Biochemist: The target is ribonuclease inhibitor-like isoform X2, from Bilateria.
Target sequence: MCKLTVQCCESLCSALQSSNCVLRELDLSNNDLQDSGVKKLSDGLKIQHCKLDTLRLSGCMVTEEGCGFLSSALTSNPSHLRELDLSYNHPGDSGVKLLSEQLEDPNYTLDKLNLDHGGHTRITAGPRKCSL
The binder is an antibody Fv, with each chain numbered sequentially from its first residue.
Starting heavy-chain and light-chain sequences: VH: DVQLQESGPSLVKPSQTLSLTCSVTGDSVTTRFWSWIRKFPGNRLEYMGYVSLLGKTYYNPSLKSRISITRDTSKNQYYLDLNSVTTEDTATYYCANGNELYWGQGTLVTVSA VL: DIVLTQSPATLSVTPGNSVSLSCRASQSVDIYLHWYQQKSHESPRLLIKFVDFLESGIPSRFSGSGSGTDFTLSINSVETEDFGMYFCQQTKSLPRTFGGGTKLEIK
Every structure and every ranking we discuss is computed from models, and no experiment has yet tested whether any of these designs binds. The first mutation is heavy-chain Ser52Gln, in CDR-H2. How does it compare with the starting design, our first reference?

Structural biologist: It ranks lower, so Ser52 stays. In the reference, this small side chain makes only slight contact with the target's Glu104. The model can't place Gln52 with any confidence, so no replacement contact can be claimed. Glutamine is also polar but considerably longer, and the extra length may be hard to fit here.

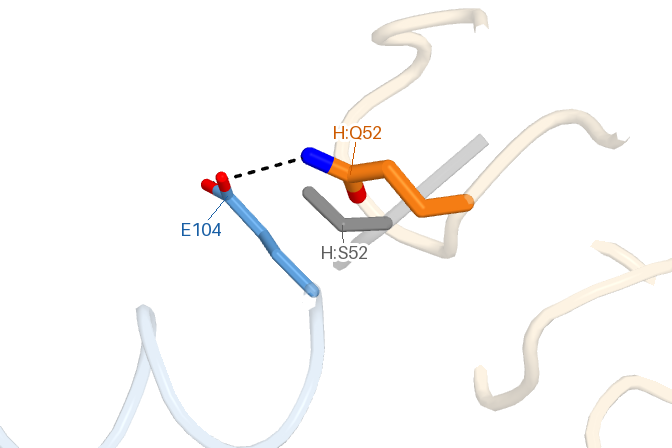
Close-up of heavy-chain Ser52Gln beside the target's Glu104, with the old side chain in gray, the new one in orange and the target's residues in blue. Dashes in these pictures mark polar contacts in a single prediction; a bond that most other predictions lack is treated as absent in the text.

Biochemist: Next is heavy-chain Phe33Arg in CDR-H1, which swaps a large aromatic ring for a long, positively charged side chain. Where does that design land?

Structural biologist: It ranks about level with the reference, and Phe33 is kept. Phe33 lies against the target's Leu103, and its backbone hydrogen-bonds to the backbone of Asp111. Arg33 loses both contacts, but its side chain hydrogen-bonds to the backbone of Leu103. A polar contact in place of a greasy one may explain why the ranking hardly moves.

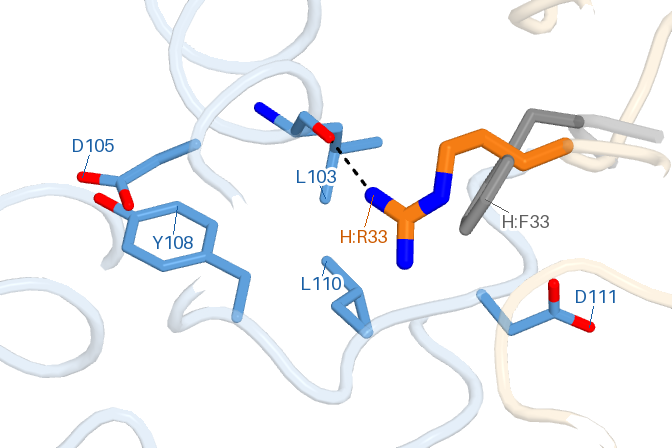
Close-up of heavy-chain Phe33Arg with the target's Leu103, Asp105, Tyr108, Leu110 and Asp111.

Biochemist: The same position changes again, this time together with one in CDR-L1: heavy-chain Phe33Asp/light-chain Tyr32Gly. What do the predictions say?

Structural biologist: This design ranks far lower, and neither mutation is carried forward. Phe33 has the contacts with Leu103 and Asp111 we just covered, while light-chain Tyr32 rests on the target's Pro78 and Asn107. Neither new residue gets a reliable placement. Asp33 would bring a negative charge near the target's Asp111, and Gly32 has no side chain to replace the tyrosine ring. Either could plausibly hurt, but the two were changed together, so the loss can't be divided between them.

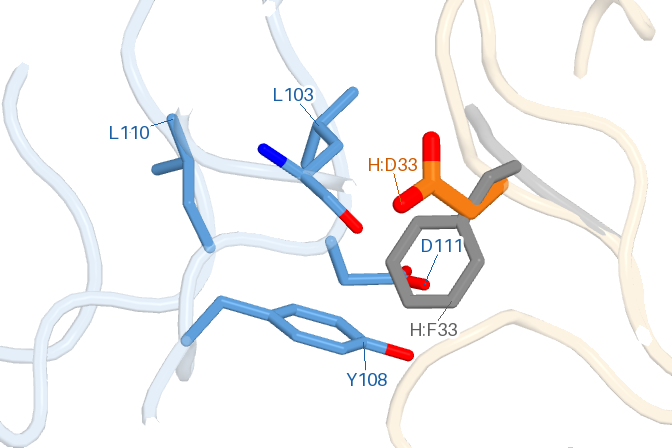
Close-up of heavy-chain Phe33Asp, laid onto the earlier design's pose, with the target's Leu103, Tyr108, Leu110 and Asp111.

Biochemist: Now light-chain Glu55Arg, a charge reversal in CDR-L2. How does it rank?

Structural biologist: Lower than the reference, so Glu55 remains. That glutamate forms a salt bridge with the target's Arg82. Arg55 has no dependable modelled position, but the likely problem is simple: two positive charges would now sit where opposite charges had paired.

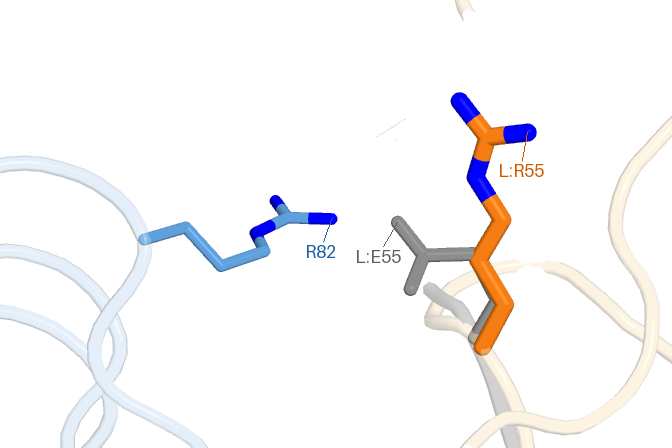
Close-up of light-chain Glu55Arg with the target's Arg82.

Biochemist: Heavy-chain Leu53Thr, in CDR-H2, trades a greasy side chain for a smaller, more polar one. What happens?

Structural biologist: The design ranks lower, and Leu53 is retained. In the reference, Leu53 packs against two hydrophobic target residues, Leu103 and Leu113. No confident position emerges for Thr53. Threonine offers less hydrophobic surface to that leucine pair, which probably accounts for at least part of the drop.

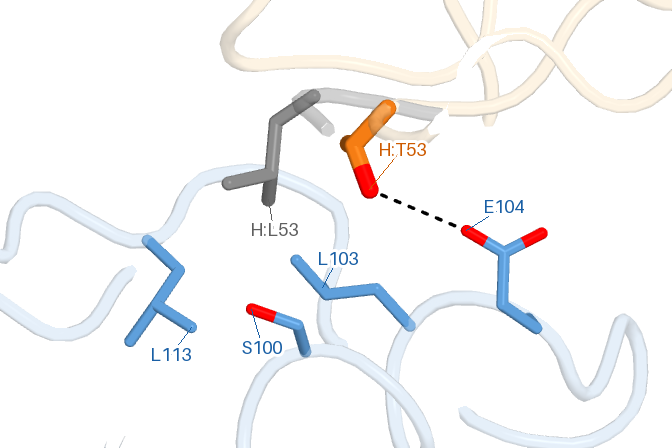
Close-up of heavy-chain Leu53Thr with the target's Ser100, Leu103, Glu104 and Leu113.

Biochemist: Light-chain Ser93Asp puts a negative charge into CDR-L3. What is its effect?

Structural biologist: It ranks lower as well, and the reference is unchanged. Ser93 makes only a glancing contact with the target's Pro106, and Asp93 can't be placed reliably. The contacts don't explain the drop: so little is there to lose that the cause has to stay open.

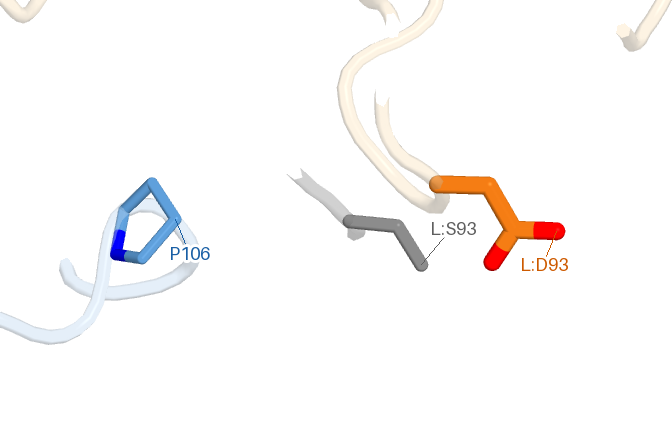
Close-up of light-chain Ser93Asp with the target's Pro106.

Biochemist: Two heavy-chain mutations come together next: Thr31Ile/Gly98Arg, the first in CDR-H1 and the second in CDR-H3. How does the pair do?

Structural biologist: The pair ranks higher, so both mutations are carried forward in a new reference. Residue 31 packs on the target's Lys112 before and after, and as isoleucine it also gains a backbone-to-backbone hydrogen bond with Leu113. At 98, glycine only grazes Asp111. Arg98 reaches the backbones of the target's Leu103, Tyr108 and Leu110 through side-chain hydrogen bonds, while its own backbone bonds to Asp111.

There are costs. Heavy-chain Leu53 no longer packs on Leu103, light-chain Ile31 leaves Pro78, and light-chain Lys49 leaves His80, though light-chain Phe50 now touches Ser79. A long, polar arginine can make hydrogen bonds that glycine, with no side chain, can't. That may contribute, but neither mutation is tested alone.

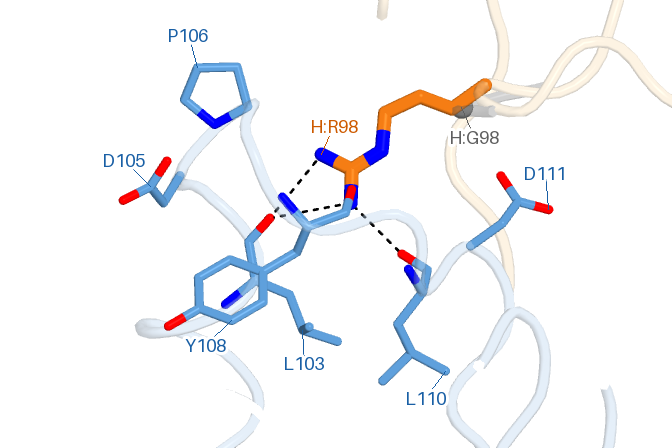
Close-up of heavy-chain Gly98Arg with the target's Leu103, Asp105, Pro106, Tyr108, Leu110 and Asp111.

Biochemist: With Ile31 and Arg98 in place, heavy-chain position 33 changes once more, to Phe33Ile. Does the ranking move?

Structural biologist: It ranks higher, and Ile33 joins the reference. The contacts don't show why. Phe33 packs on the target's Leu103 and Asp111, and Ile33 keeps only the backbone-to-backbone hydrogen bond with Asp111. Elsewhere, Arg98 loses its bond to the backbone of Leu110, and heavy-chain Asn99 no longer packs on Arg82. On contacts alone this looks like a loss, so the predicted gain must come from something they don't capture.

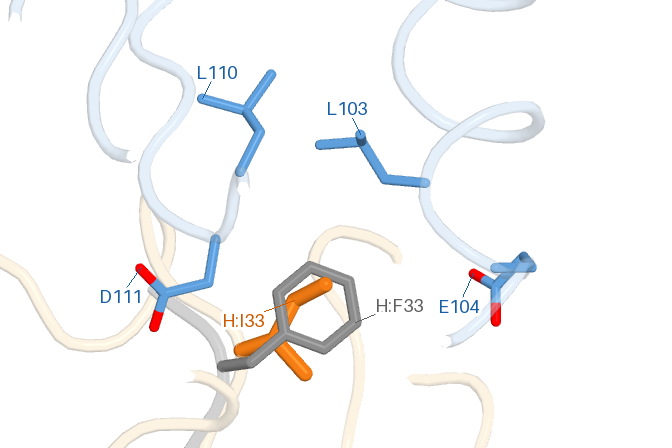
Close-up of heavy-chain Phe33Ile with the target's Leu103, Glu104, Leu110 and Asp111.

Biochemist: Heavy-chain Asn99Pro, in CDR-H3, replaces a polar side chain with a rigid ring. What is the result?

Structural biologist: This one ranks far lower, so Asn99 stays. Asn99 hydrogen-bonds to the backbone of the target's Thr109 and to Asp111, and it packs against both residues. Pro99 has no trustworthy modelled position. Its side chain can't form hydrogen bonds, so the loss of those polar contacts is a likely reason for the fall.

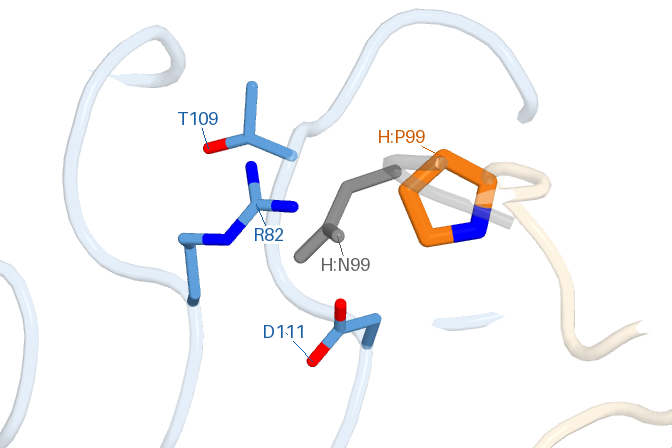
Close-up of heavy-chain Asn99Pro with the target's Arg82, Thr109 and Asp111.

Biochemist: Two residues earlier in the same loop is heavy-chain Asn97Gln. It keeps the amide group and lengthens the side chain by one carbon. How does it fare?

Structural biologist: Despite the similar chemistry, it ranks far lower, and Asn97 is kept. Asn97 hydrogen-bonds to the target's Asp111 and packs on it. The model doesn't settle on a position for Gln97. Since the amide is the same, the added length is the natural suspect: this spot seems to need the shorter side chain.

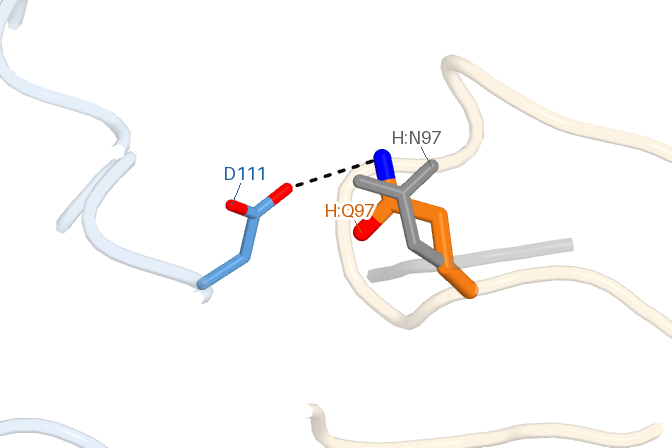
Close-up of heavy-chain Asn97Gln with the target's Asp111.

Biochemist: Heavy-chain Arg32Ile, in CDR-H1, removes a positive charge and leaves a hydrophobic side chain. Where does it rank?

Structural biologist: Far below the reference, which keeps Arg32. The arginine forms salt bridges with the target's Glu83 and Asp111 and packs on Asp111 and Lys112. It pays a price for sitting close to Lys112, another positive charge. Ile32 isn't placed with confidence, and an uncharged side chain can't pair with either acid. Losing that pairing probably outweighs any relief from the repulsion.

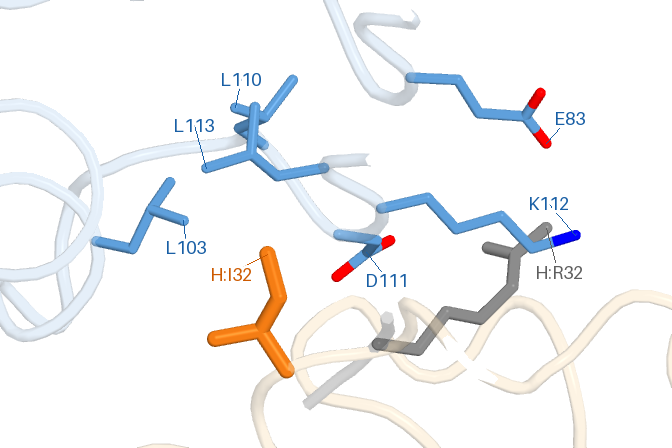
Close-up of heavy-chain Arg32Ile with the target's Glu83, Leu103, Leu110, Asp111, Lys112 and Leu113.

Biochemist: In CDR-L3, light-chain Arg96Trp exchanges a charged side chain for a large aromatic one. What do the models show?

Structural biologist: The design ranks higher, and Trp96 enters the reference. Arg96 hydrogen-bonds to the backbone of the target's Pro106, whereas Trp96 packs directly on that proline. Heavy-chain Arg98 now packs there too, and heavy-chain Leu54 gains contacts with Glu101 and Glu104. One contact goes: heavy-chain Tyr50 loses its hydrogen bond to the backbone of Glu104. A broad aromatic surface suits a proline, which may be what helps.

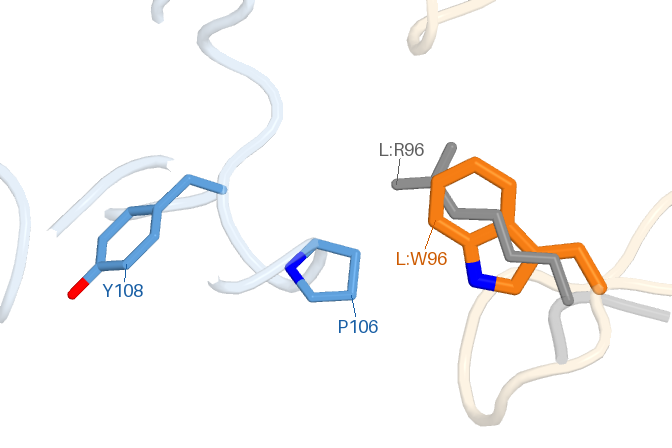
Close-up of light-chain Arg96Trp with the target's Pro106 and Tyr108.

Biochemist: Heavy-chain Leu101Gln, in CDR-H3, swaps a hydrophobic side chain for a polar one. What changes?

Structural biologist: Very little. The design ranks about the same, and Leu101 remains. Both leucine and glutamine pack on the target's Arg82. An arginine side chain can lie against either kind of residue, which fits the flat result.

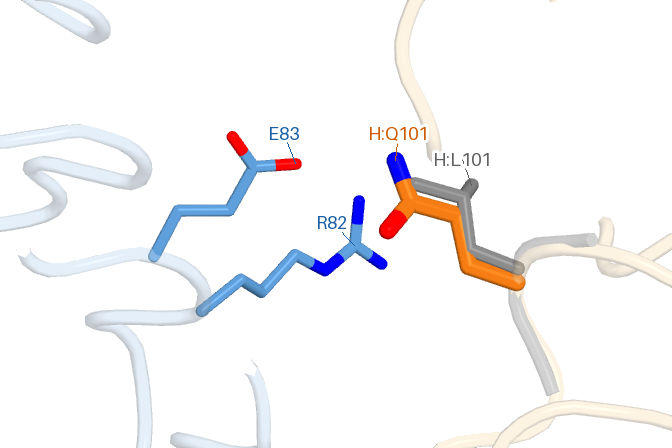
Close-up of heavy-chain Leu101Gln with the target's Arg82 and Glu83.

Biochemist: Light-chain Phe53Asp, in CDR-L2, replaces an aromatic ring with a negative charge. How does that compare?

Structural biologist: It holds level with the reference, and Phe53 is kept. The phenylalanine packs on the target's Arg24, Lys51 and His80. The new aspartate gives up that packing but forms a salt bridge with Arg24. Meanwhile light-chain Lys49 loses its own salt bridge with the target's Asp53. The opposite charge facing Arg24 may roughly offset what is lost.

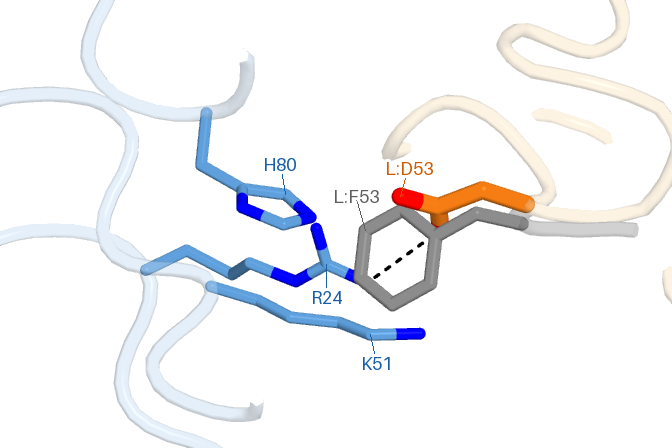
Close-up of light-chain Phe53Asp with the target's Arg24, Lys51 and His80.

Biochemist: Another pair, both in CDR-H2: heavy-chain Ser52Thr/Leu54Arg. What is the verdict?

Structural biologist: About even, so neither is adopted. Ser52 hydrogen-bonds to the target's Glu104 in the current reference, while Thr52 packs on it instead. Leu54 packs on Ser100, Glu101 and Glu104. Arg54 still packs on the first two and forms salt bridges with both glutamates. Arg98 regains its hydrogen bond to the backbone of Leu110, but Leu53 loses its packing on Leu103. The new charge pairs look favorable, yet the ranking shows no net gain, and the separate effects can't be told apart.

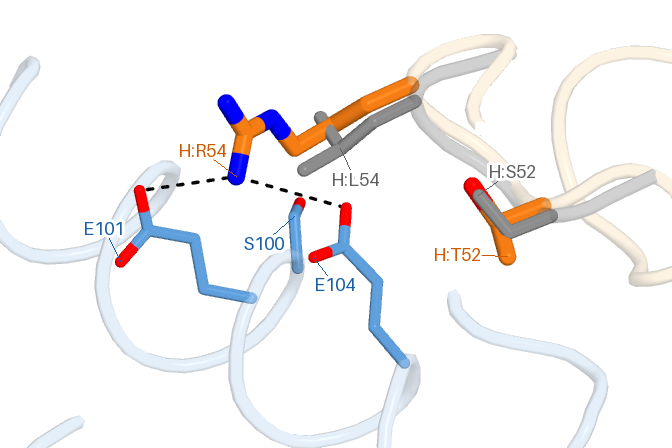
Close-up of heavy-chain Ser52Thr/Leu54Arg with the target's Ser100, Glu101 and Glu104.

Biochemist: Back at heavy-chain position 32, Arg32Tyr brings in an aromatic side chain that can still hydrogen-bond. How does it do?

Structural biologist: It ranks far lower, and Arg32 stays again. Tyr32 is placed, packing on the target's Lys112 and hydrogen-bonding to it, but both salt bridges, to Glu83 and Asp111, are gone. Heavy-chain Asp27 also stops packing on Lys112, and Leu54 on Glu104, while Tyr50 recovers its bond to the backbone of Glu104. As with isoleucine, the missing positive charge is the likeliest cause.

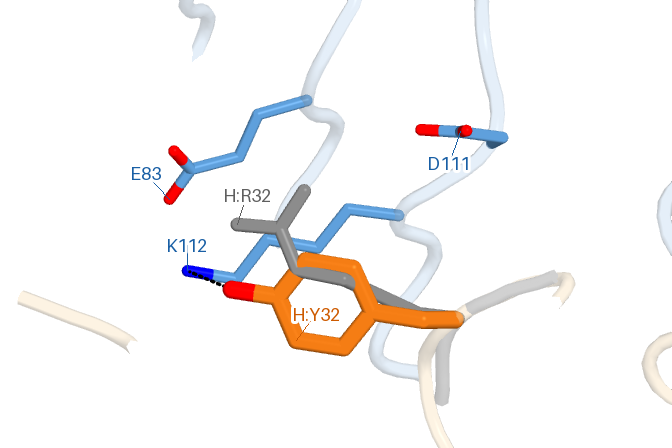
Close-up of heavy-chain Arg32Tyr with the target's Glu83, Asp111 and Lys112.

Biochemist: And light-chain Glu55Gln, in CDR-L2, which keeps nearly the same size and shape but drops the charge?

Structural biologist: That ranks far lower, so Glu55 is kept. Gln55 still hydrogen-bonds to the target's Arg82, but the salt bridge is lost. Heavy-chain contacts disappear as well: Leu54 with Glu104, Arg98 with Asp111, and Leu101 with Arg82. With size nearly constant, the negative charge itself appears to matter.

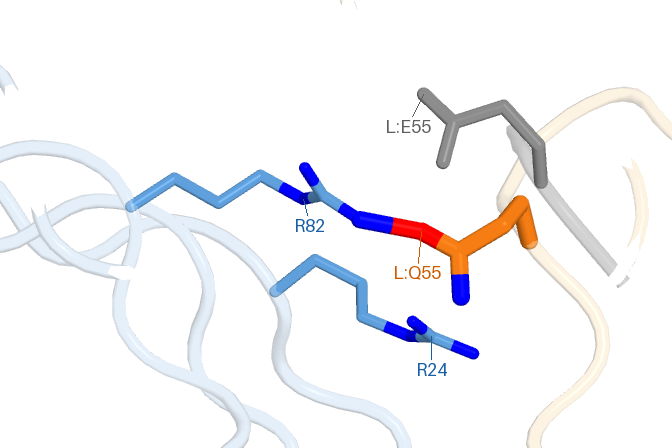
Close-up of light-chain Glu55Gln with the target's Arg24 and Arg82.

Biochemist: Which design ends up on top?

Structural biologist: The reference that carries heavy-chain Thr31Ile, Phe33Ile and Gly98Arg with light-chain Arg96Trp. It ranks far higher than the starting design, and its modelled interface is confident, though its real binding is unknown.
Final heavy-chain and light-chain sequences: VH: DVQLQESGPSLVKPSQTLSLTCSVTGDSVTIRIWSWIRKFPGNRLEYMGYVSLLGKTYYNPSLKSRISITRDTSKNQYYLDLNSVTTEDTATYYCANRNELYWGQGTLVTVSA VL: DIVLTQSPATLSVTPGNSVSLSCRASQSVDIYLHWYQQKSHESPRLLIKFVDFLESGIPSRFSGSGSGTDFTLSINSVETEDFGMYFCQQTKSLPWTFGGGTKLEIK

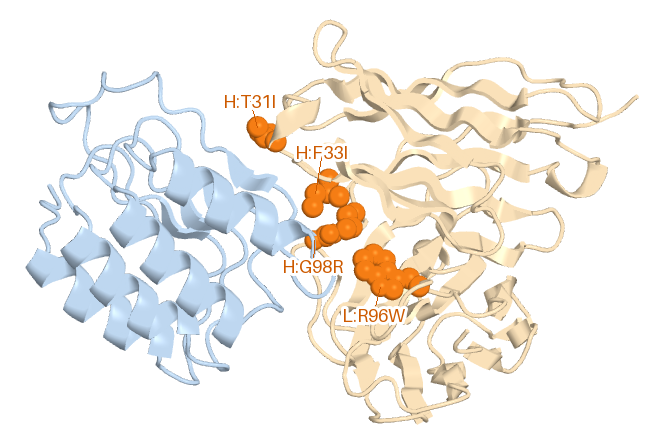
The whole final complex, with the target in pale blue, the binder in pale orange and the side chains that differ from the start as orange spheres.

Biochemist: So what does this target want from a binder?

Structural biologist: The predictions favor matching its charges first. Heavy-chain position 32 needs a positive side chain for the target's Glu83 and Asp111, since both isoleucine and tyrosine rank far lower. Light-chain position 55 needs a negative one for Arg82, as neither arginine nor neutral glutamine serves.

In CDR-H3, they favor asparagine at 97 and 99, facing Asp111 and Thr109. Avoid lengthening the first or putting proline at the second. Arg98 adds hydrogen bonds to the target's backbone, but it arrived with Ile31, so its own share is unproven.

Hydrophobic side chains suit two places: leucine at heavy-chain 53, against Leu103 and Leu113, and tryptophan at light-chain 96, against Pro106. At heavy-chain 33, isoleucine is favored over phenylalanine for reasons the contacts don't reveal. Arginine merely matched phenylalanine there, and aspartate did badly only alongside a second mutation.

Keep heavy-chain 52 small, as glutamine ranks lower, and avoid aspartate at light-chain 93. Heavy-chain 101 and light-chain 53 look more tolerant, since a very different side chain at each leaves the ranking about where it was.